Reshaping a minibinder against a Deinococcus MazG-like protein

A tyrosine in a loop marked one end of the binding site on this target, the NTP pyrophosphohydrolase MazG-like domain-containing protein from Deinococcus. The binder was a helical miniprotein of 93 residues. Every structure and outcome below was a computer prediction, and none was measured in a laboratory.

Target sequence: MTLKDLAQAIQQEFALHADPATRVLDITSEAGELAKAVLKSTQYGSRPFTVTDNFREELGDTLFALLVLCAETGVDPDEALEQVRQKLRIRLQQKQDLGSGQ

Starting binder sequence: SDDDDDDDDVDPNDPTPAGVRRRQRKAGLRVLKLFRARLLGYKAMVQDPVYSEETHAKARSLMKKNMADMDEIAAEVPKDGEDEYINSLLRID

From that tyrosine, the target's Tyr44, the site ran along a helix past Lys40, Lys36, Glu33, Thr28 and Leu25 to a loop holding Asp19. The binder lay against it with its second and third helices. Each trial made one or two swaps in the binder, starting from the best design so far.

Trial 1. Y51I and E76L together were predicted to weaken affinity greatly. The binder's loop residue Tyr51 had rested against the target's Ala21, while Glu76, in the third helix, had formed a salt bridge with the target's Lys40 and a hydrogen bond with Tyr44. Leucine can make neither polar bond, but the variant could not be placed reliably, and neither swap could be blamed alone. Both were dropped.

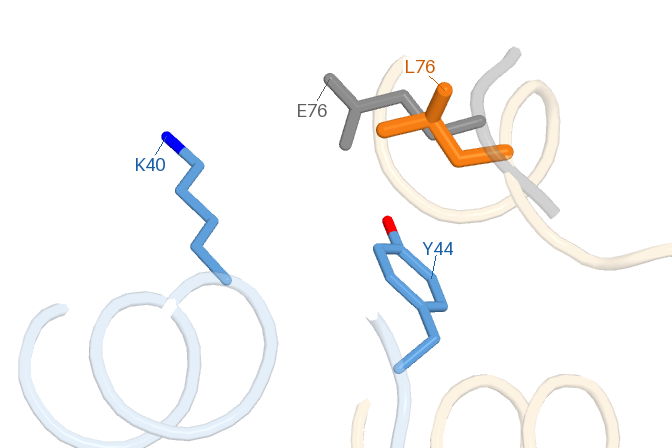
E76L beside the target's Lys40 and Tyr44, with the old side chain in gray, the new one in orange and target residues in blue. Each close-up shows one of several predicted models, with close polar atoms joined by dashes; the text counts only contacts that most of the models share.

Trial 2. T55Y with E76R placed the design below the best so far in predicted binding. In the third helix, Thr55 had hydrogen-bonded to the target's Asp19 and Thr22. Tyrosine instead lay against Ala21, Thr22 and Leu25, and the binder's Ser52 also lost its bond to Asp19. Arg76 kept contact with the target's Tyr44 but lost glutamate's polar bonds. Either change could have cost something, and neither was kept.

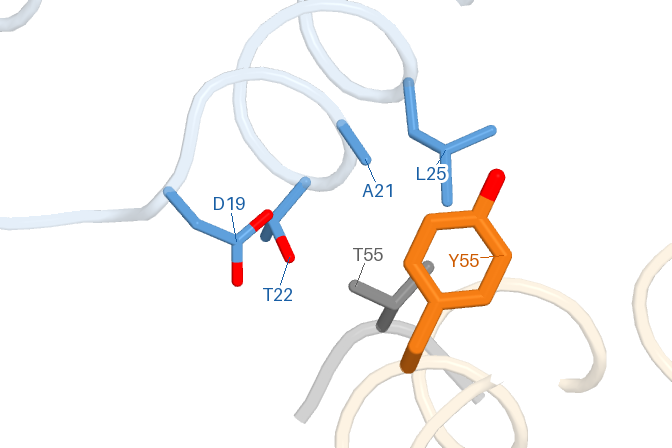
T55Y with the target's Asp19, Ala21, Thr22 and Leu25.

Trial 3. Per the model, R38L probably enhanced recognition of the target. Arg38, in the second helix, had leaned on the target's Thr28 and hydrogen-bonded to its backbone, whereas leucine only grazed Thr28 and Gly32. The contacts did not readily explain the gain, though a long, charged side chain may have been costly to confine there. Leu38 was carried forward.

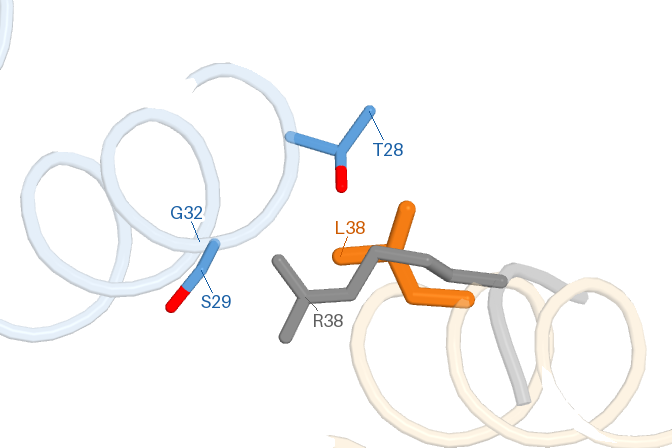
R38L with the target's Thr28, Ser29 and Gly32.

Trial 4. E76G, near the end of the third helix, had a neutral influence on predicted binding. Glycine gave up the salt bridge to the target's Lys40 and the hydrogen bond to Tyr44, but the backbone of the binder's Ile73 picked up a bond to Tyr44. That may have compensated, or the glutamate's bonds may have been worth little. Glu76 stayed.

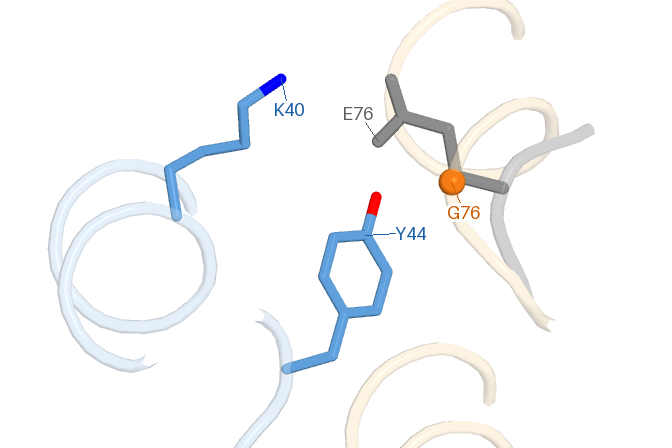
E76G with the target's Lys40 and Tyr44.

Trial 5. With R23I and E54Q, predicted binding went up. In the second helix, Arg23 had only brushed the target's Tyr44 and Gly45, and isoleucine settled against Gly45. In the third helix, Glu54 had sat near the target's Asp19, another negative charge. Glutamine removed that pairing, kept contact with Ala18 and Thr22, and hydrogen-bonded to the backbone of His17 and Asp19, as its amide can and an ionized carboxylate cannot. The credit could not be divided, and both swaps were carried forward.

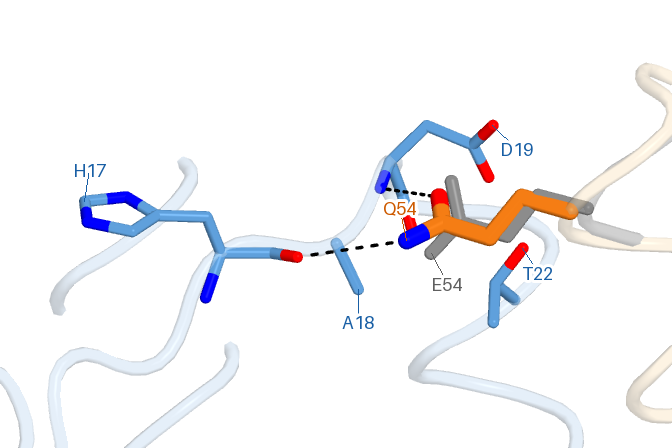
E54Q with the target's His17, Ala18, Asp19 and Thr22.

Trial 6. Introduced into the best design so far, A27E loosened predicted binding. Ala27, in the second helix, sat against the target's Tyr44. Glutamate still touched that residue but found no polar partner, so it probably brought bulk and charge to a spot suited to a methyl group. Ala27 stayed.

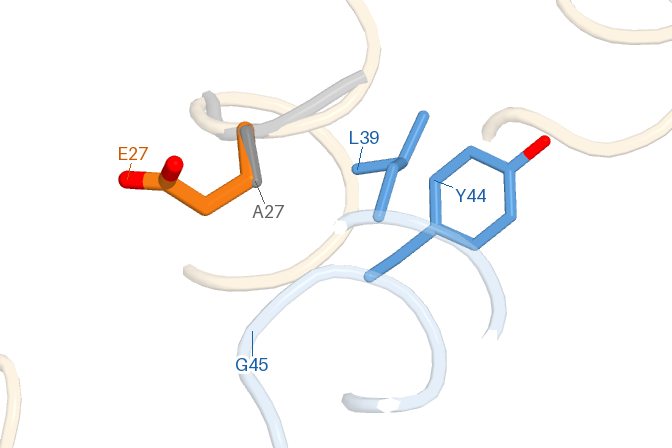
A27E with the target's Leu39, Tyr44 and Gly45.

Trial 7. V20I left predicted affinity about as it was. Valine and isoleucine alike made only glancing contact with the target's Ser46. At this fringe of the second helix, an extra carbon apparently had little to reach, and the swap was not kept.

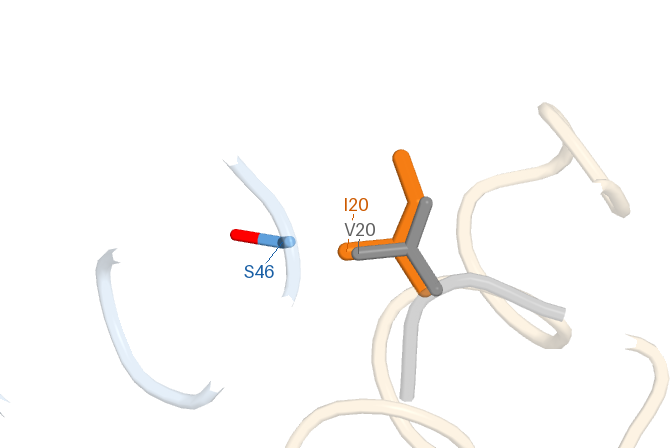
V20I beside the target's Ser46.

Trial 8. V77F put the design behind the best so far in predicted binding. Both side chains, in the loop after the third helix, lay against the target's Tyr44. With phenylalanine, the binder's Ile73 lost contact with the target's Leu39 while gaining contact with Lys36 and a backbone bond to Tyr44. The ring may have been too large for this corner, and Val77 stayed.

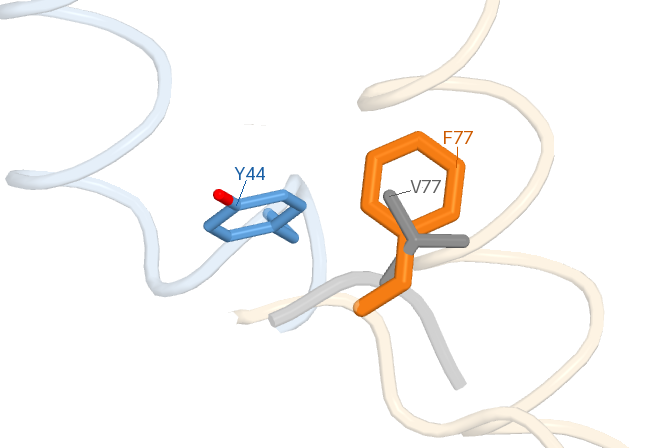
V77F beside the target's Tyr44.

Trial 9. According to the model, A27E with Y42F probably impaired recognition. Glu27 lay against the target's Tyr44 and Gly45. In the second helix, Phe42 kept tyrosine's contact with the target's Leu25 but, lacking a hydroxyl, touched Thr28 without hydrogen-bonding to it. The binder's Thr55 also lost its bond to Asp19, and Val77 its contact with Tyr44. A27E had been unfavorable alone and might have explained the decline. Neither swap was kept.

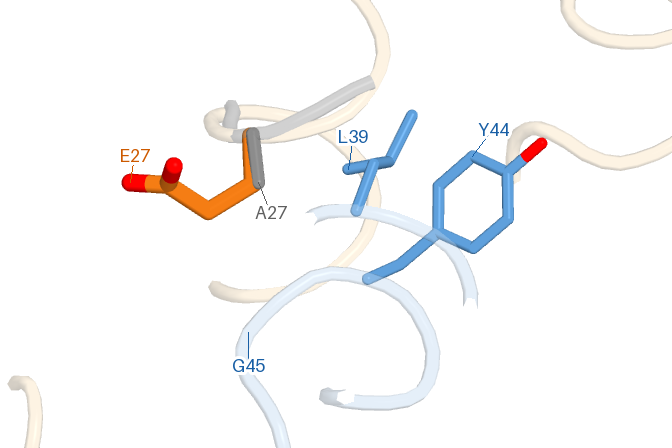
A27E with the target's Leu39, Tyr44 and Gly45.

Trial 10. Q54R and I73Y, both in the third helix, strongly disfavored binding in the prediction. Gln54 had bonded to the backbone of the target's Asp19 loop, and Ile73 had made a nonpolar contact with Leu39. Both replacements were larger and might have fitted poorly, but no trustworthy arrangement of the complex emerged to show how. Both were dropped.

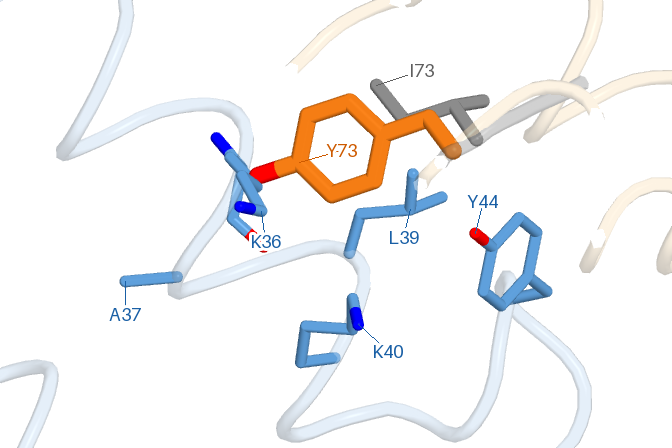
I73Y, laid onto the earlier design's pose, with the target's Lys36, Ala37, Leu39, Lys40 and Tyr44.

Trial 11. With Q54L, predicted binding went down sharply. Leucine could not make glutamine's hydrogen bonds to the backbone of the target's His17 and Asp19, and it scarcely reached Thr22. The binder's Ser52 and Thr55 lost their bonds to Asp19 as well. This suggested that the amide helped hold a whole polar network together, and Gln54 stayed.

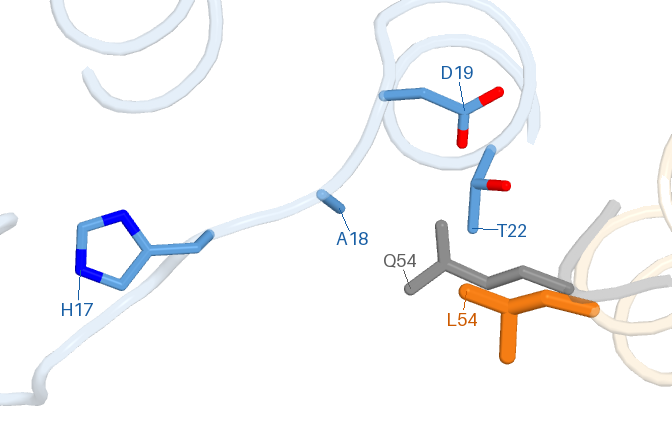
Q54L with the target's His17, Ala18, Asp19 and Thr22.

Trial 12. Built into the best design so far, A27E and T55A loosened predicted binding. Glu27 again met the target's Tyr44. Ala55 kept a backbone hydrogen bond to the target's Thr22 but lost the bonds that threonine's hydroxyl had made to Asp19 and Thr22. Since A27E was a setback by itself, the cost of losing that hydroxyl remained unclear. Both swaps were dropped.

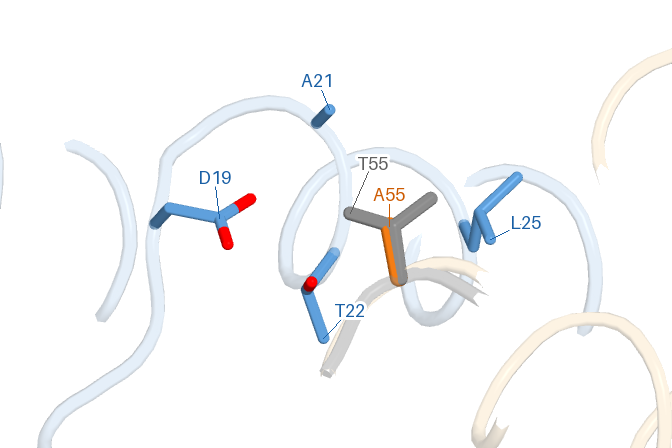
T55A with the target's Asp19, Ala21, Thr22 and Leu25.

Trial 13. D69H left predicted affinity essentially unchanged. Asp69, in the third helix, had formed a salt bridge with the target's Lys36 while sitting near the like charge of Glu33. Histidine, which can both donate and accept hydrogen bonds, bonded to each. Losing an attraction and a repulsion together plausibly evened out, and Asp69 stayed.

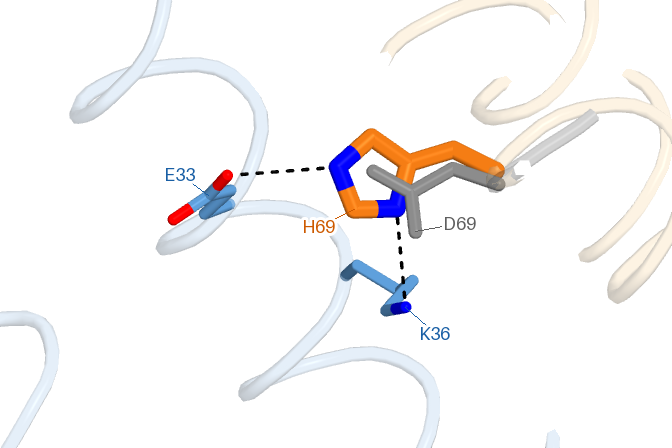
D69H with the target's Glu33 and Lys36.

Trial 14. E76G with V77I came out level with the best design so far in predicted binding. Gly76 again gave up the bonds to the target's Lys40 and Tyr44, and the backbone of the binder's Ile73 again bonded to Tyr44. Ile77 preserved valine's contact with that tyrosine. Ile73 also lost contact with the target's Leu39, so that shift alone was unlikely to explain the result of V77F. Neither swap was adopted.

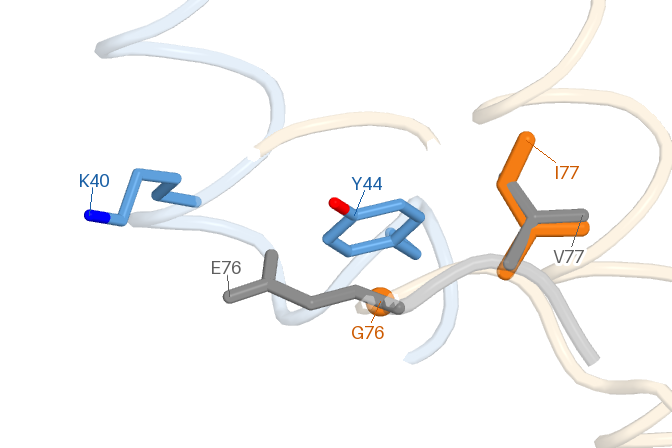
E76G and V77I with the target's Lys40 and Tyr44.

Trial 15. In the model, M45F with V77Q probably impaired recognition. Phe45, in the second helix, touched the target's Leu25 as methionine had, while polar Gln77 largely lost valine's contact with Tyr44. The binder's Tyr42 also lost its bond to Thr28. A stiffer ring at one site or poorer nonpolar contact at the other could have been responsible. Both swaps were dropped.

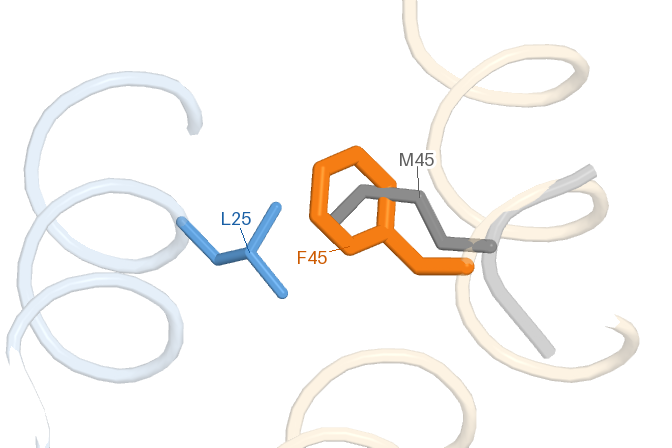
M45F beside the target's Leu25.

Trial 16. V77I and N87A had little influence on predicted binding. This time Ile77 only skimmed the target's Tyr44. Position 87, in the binder's fourth helix, made no lasting contact with the target as either asparagine or alanine. A conservative swap paired with one outside the interface fitted the neutral result, and neither was kept.

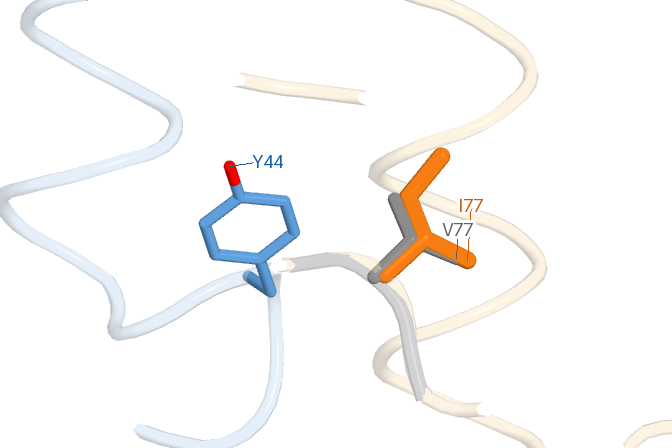
V77I beside the target's Tyr44.

Trial 17. With L38N and E76G, predicted binding stayed put. Asn38, like leucine, only grazed the target's Thr28 and Gly32, and Gly76 once more shed the bonds to Lys40 and Tyr44. Since a polar side chain served about as well at position 38, the earlier gain there probably owed more to removing arginine than to leucine's nonpolar surface. Neither swap was adopted.

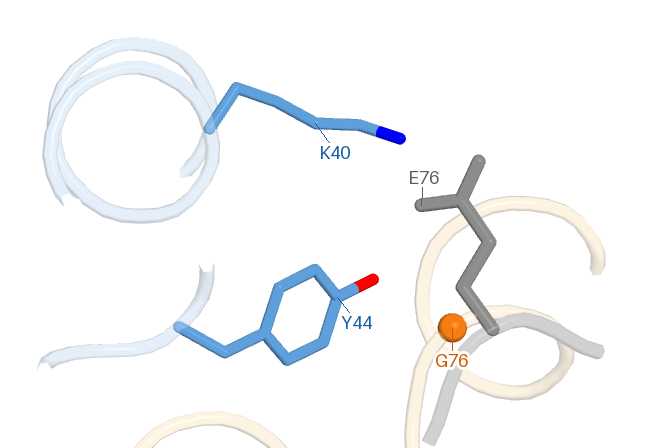
E76G with the target's Lys40 and Tyr44.

Trial 18. Added to the best design so far, A27L loosened predicted binding. Leucine still met the target's Tyr44, but the binder's Ile23 lost contact with Gly45, Ile73 with Leu39, and Tyr42 its bond to Thr28. With leucine and glutamate both unfavorable, size seemed a likelier problem than charge alone. Ala27 stayed.

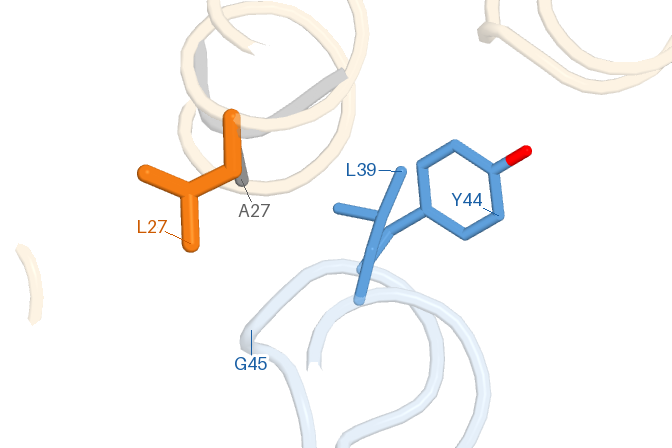
A27L with the target's Leu39, Tyr44 and Gly45.

Trial 19. Y42F with M45V left predicted affinity much as it was. Phe42 traded the hydrogen bond to the target's Thr28 for close contact with Thr28 and Ser29, and both it and Val45 still lay against Leu25. Nonpolar cover of that leucine seemed to matter more than the hydroxyl. Neither swap was kept.

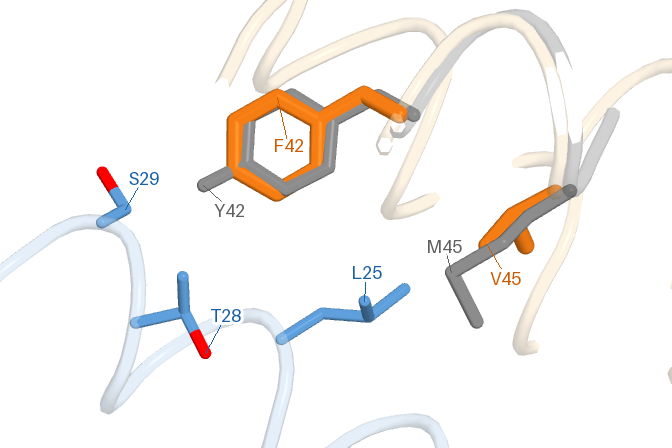
Y42F and M45V with the target's Leu25, Thr28 and Ser29.

The best design overall came from trial 5 and carried R23I, R38L and E54Q. It was predicted to bind far better than the starting design, with a confidently modelled interface.

Final binder sequence: SDDDDDDDDVDPNDPTPAGVRRIQRKAGLRVLKLFRALLLGYKAMVQDPVYSEQTHAKARSLMKKNMADMDEIAAEVPKDGEDEYINSLLRID

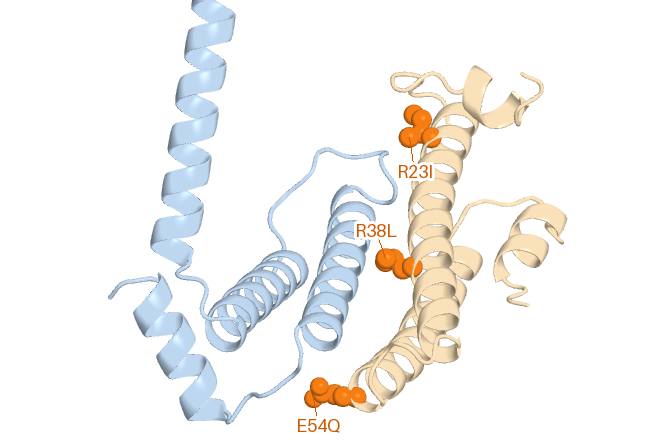
The whole final complex, with the target in pale blue, the binder in pale orange and the side chains that differ from the start as orange spheres.

At the target's Asp19 loop, the predictions favored neutral hydrogen-bonding side chains on the binder: Gln54, supported by Ser52 and Thr55. Leucine at 54 was very costly, and pairs of swaps that replaced Thr55 or put arginine at 54 also fared poorly, though the blame was uncertain. Around the target's Tyr44, they favored a tiny Ala27 and a compact, branched valine or isoleucine at 77. Larger residues at 27 and phenylalanine at 77 were best avoided. Ile23 beside the target's Gly45 belonged to the best design, but was never tested alone.

Along the target's helix, the predictions favored leucine over arginine at binder position 38, with asparagine tolerated. They accepted tyrosine or phenylalanine at 42 and methionine or valine at 45 over the target's Leu25. The binder's Val31, Phe35, Leu62 and Ile73 supplied further nonpolar contact, Gln24 bonded to the Tyr44 loop, and Lys58, Lys65 and Glu72 paired with opposite charges, though none of these was varied alone. The salt bridges from Asp69 and Glu76 could each be replaced with little predicted change. Overall, the predictions favored a well-bonded Asp19 loop and an uncrowded Tyr44 over added bulk.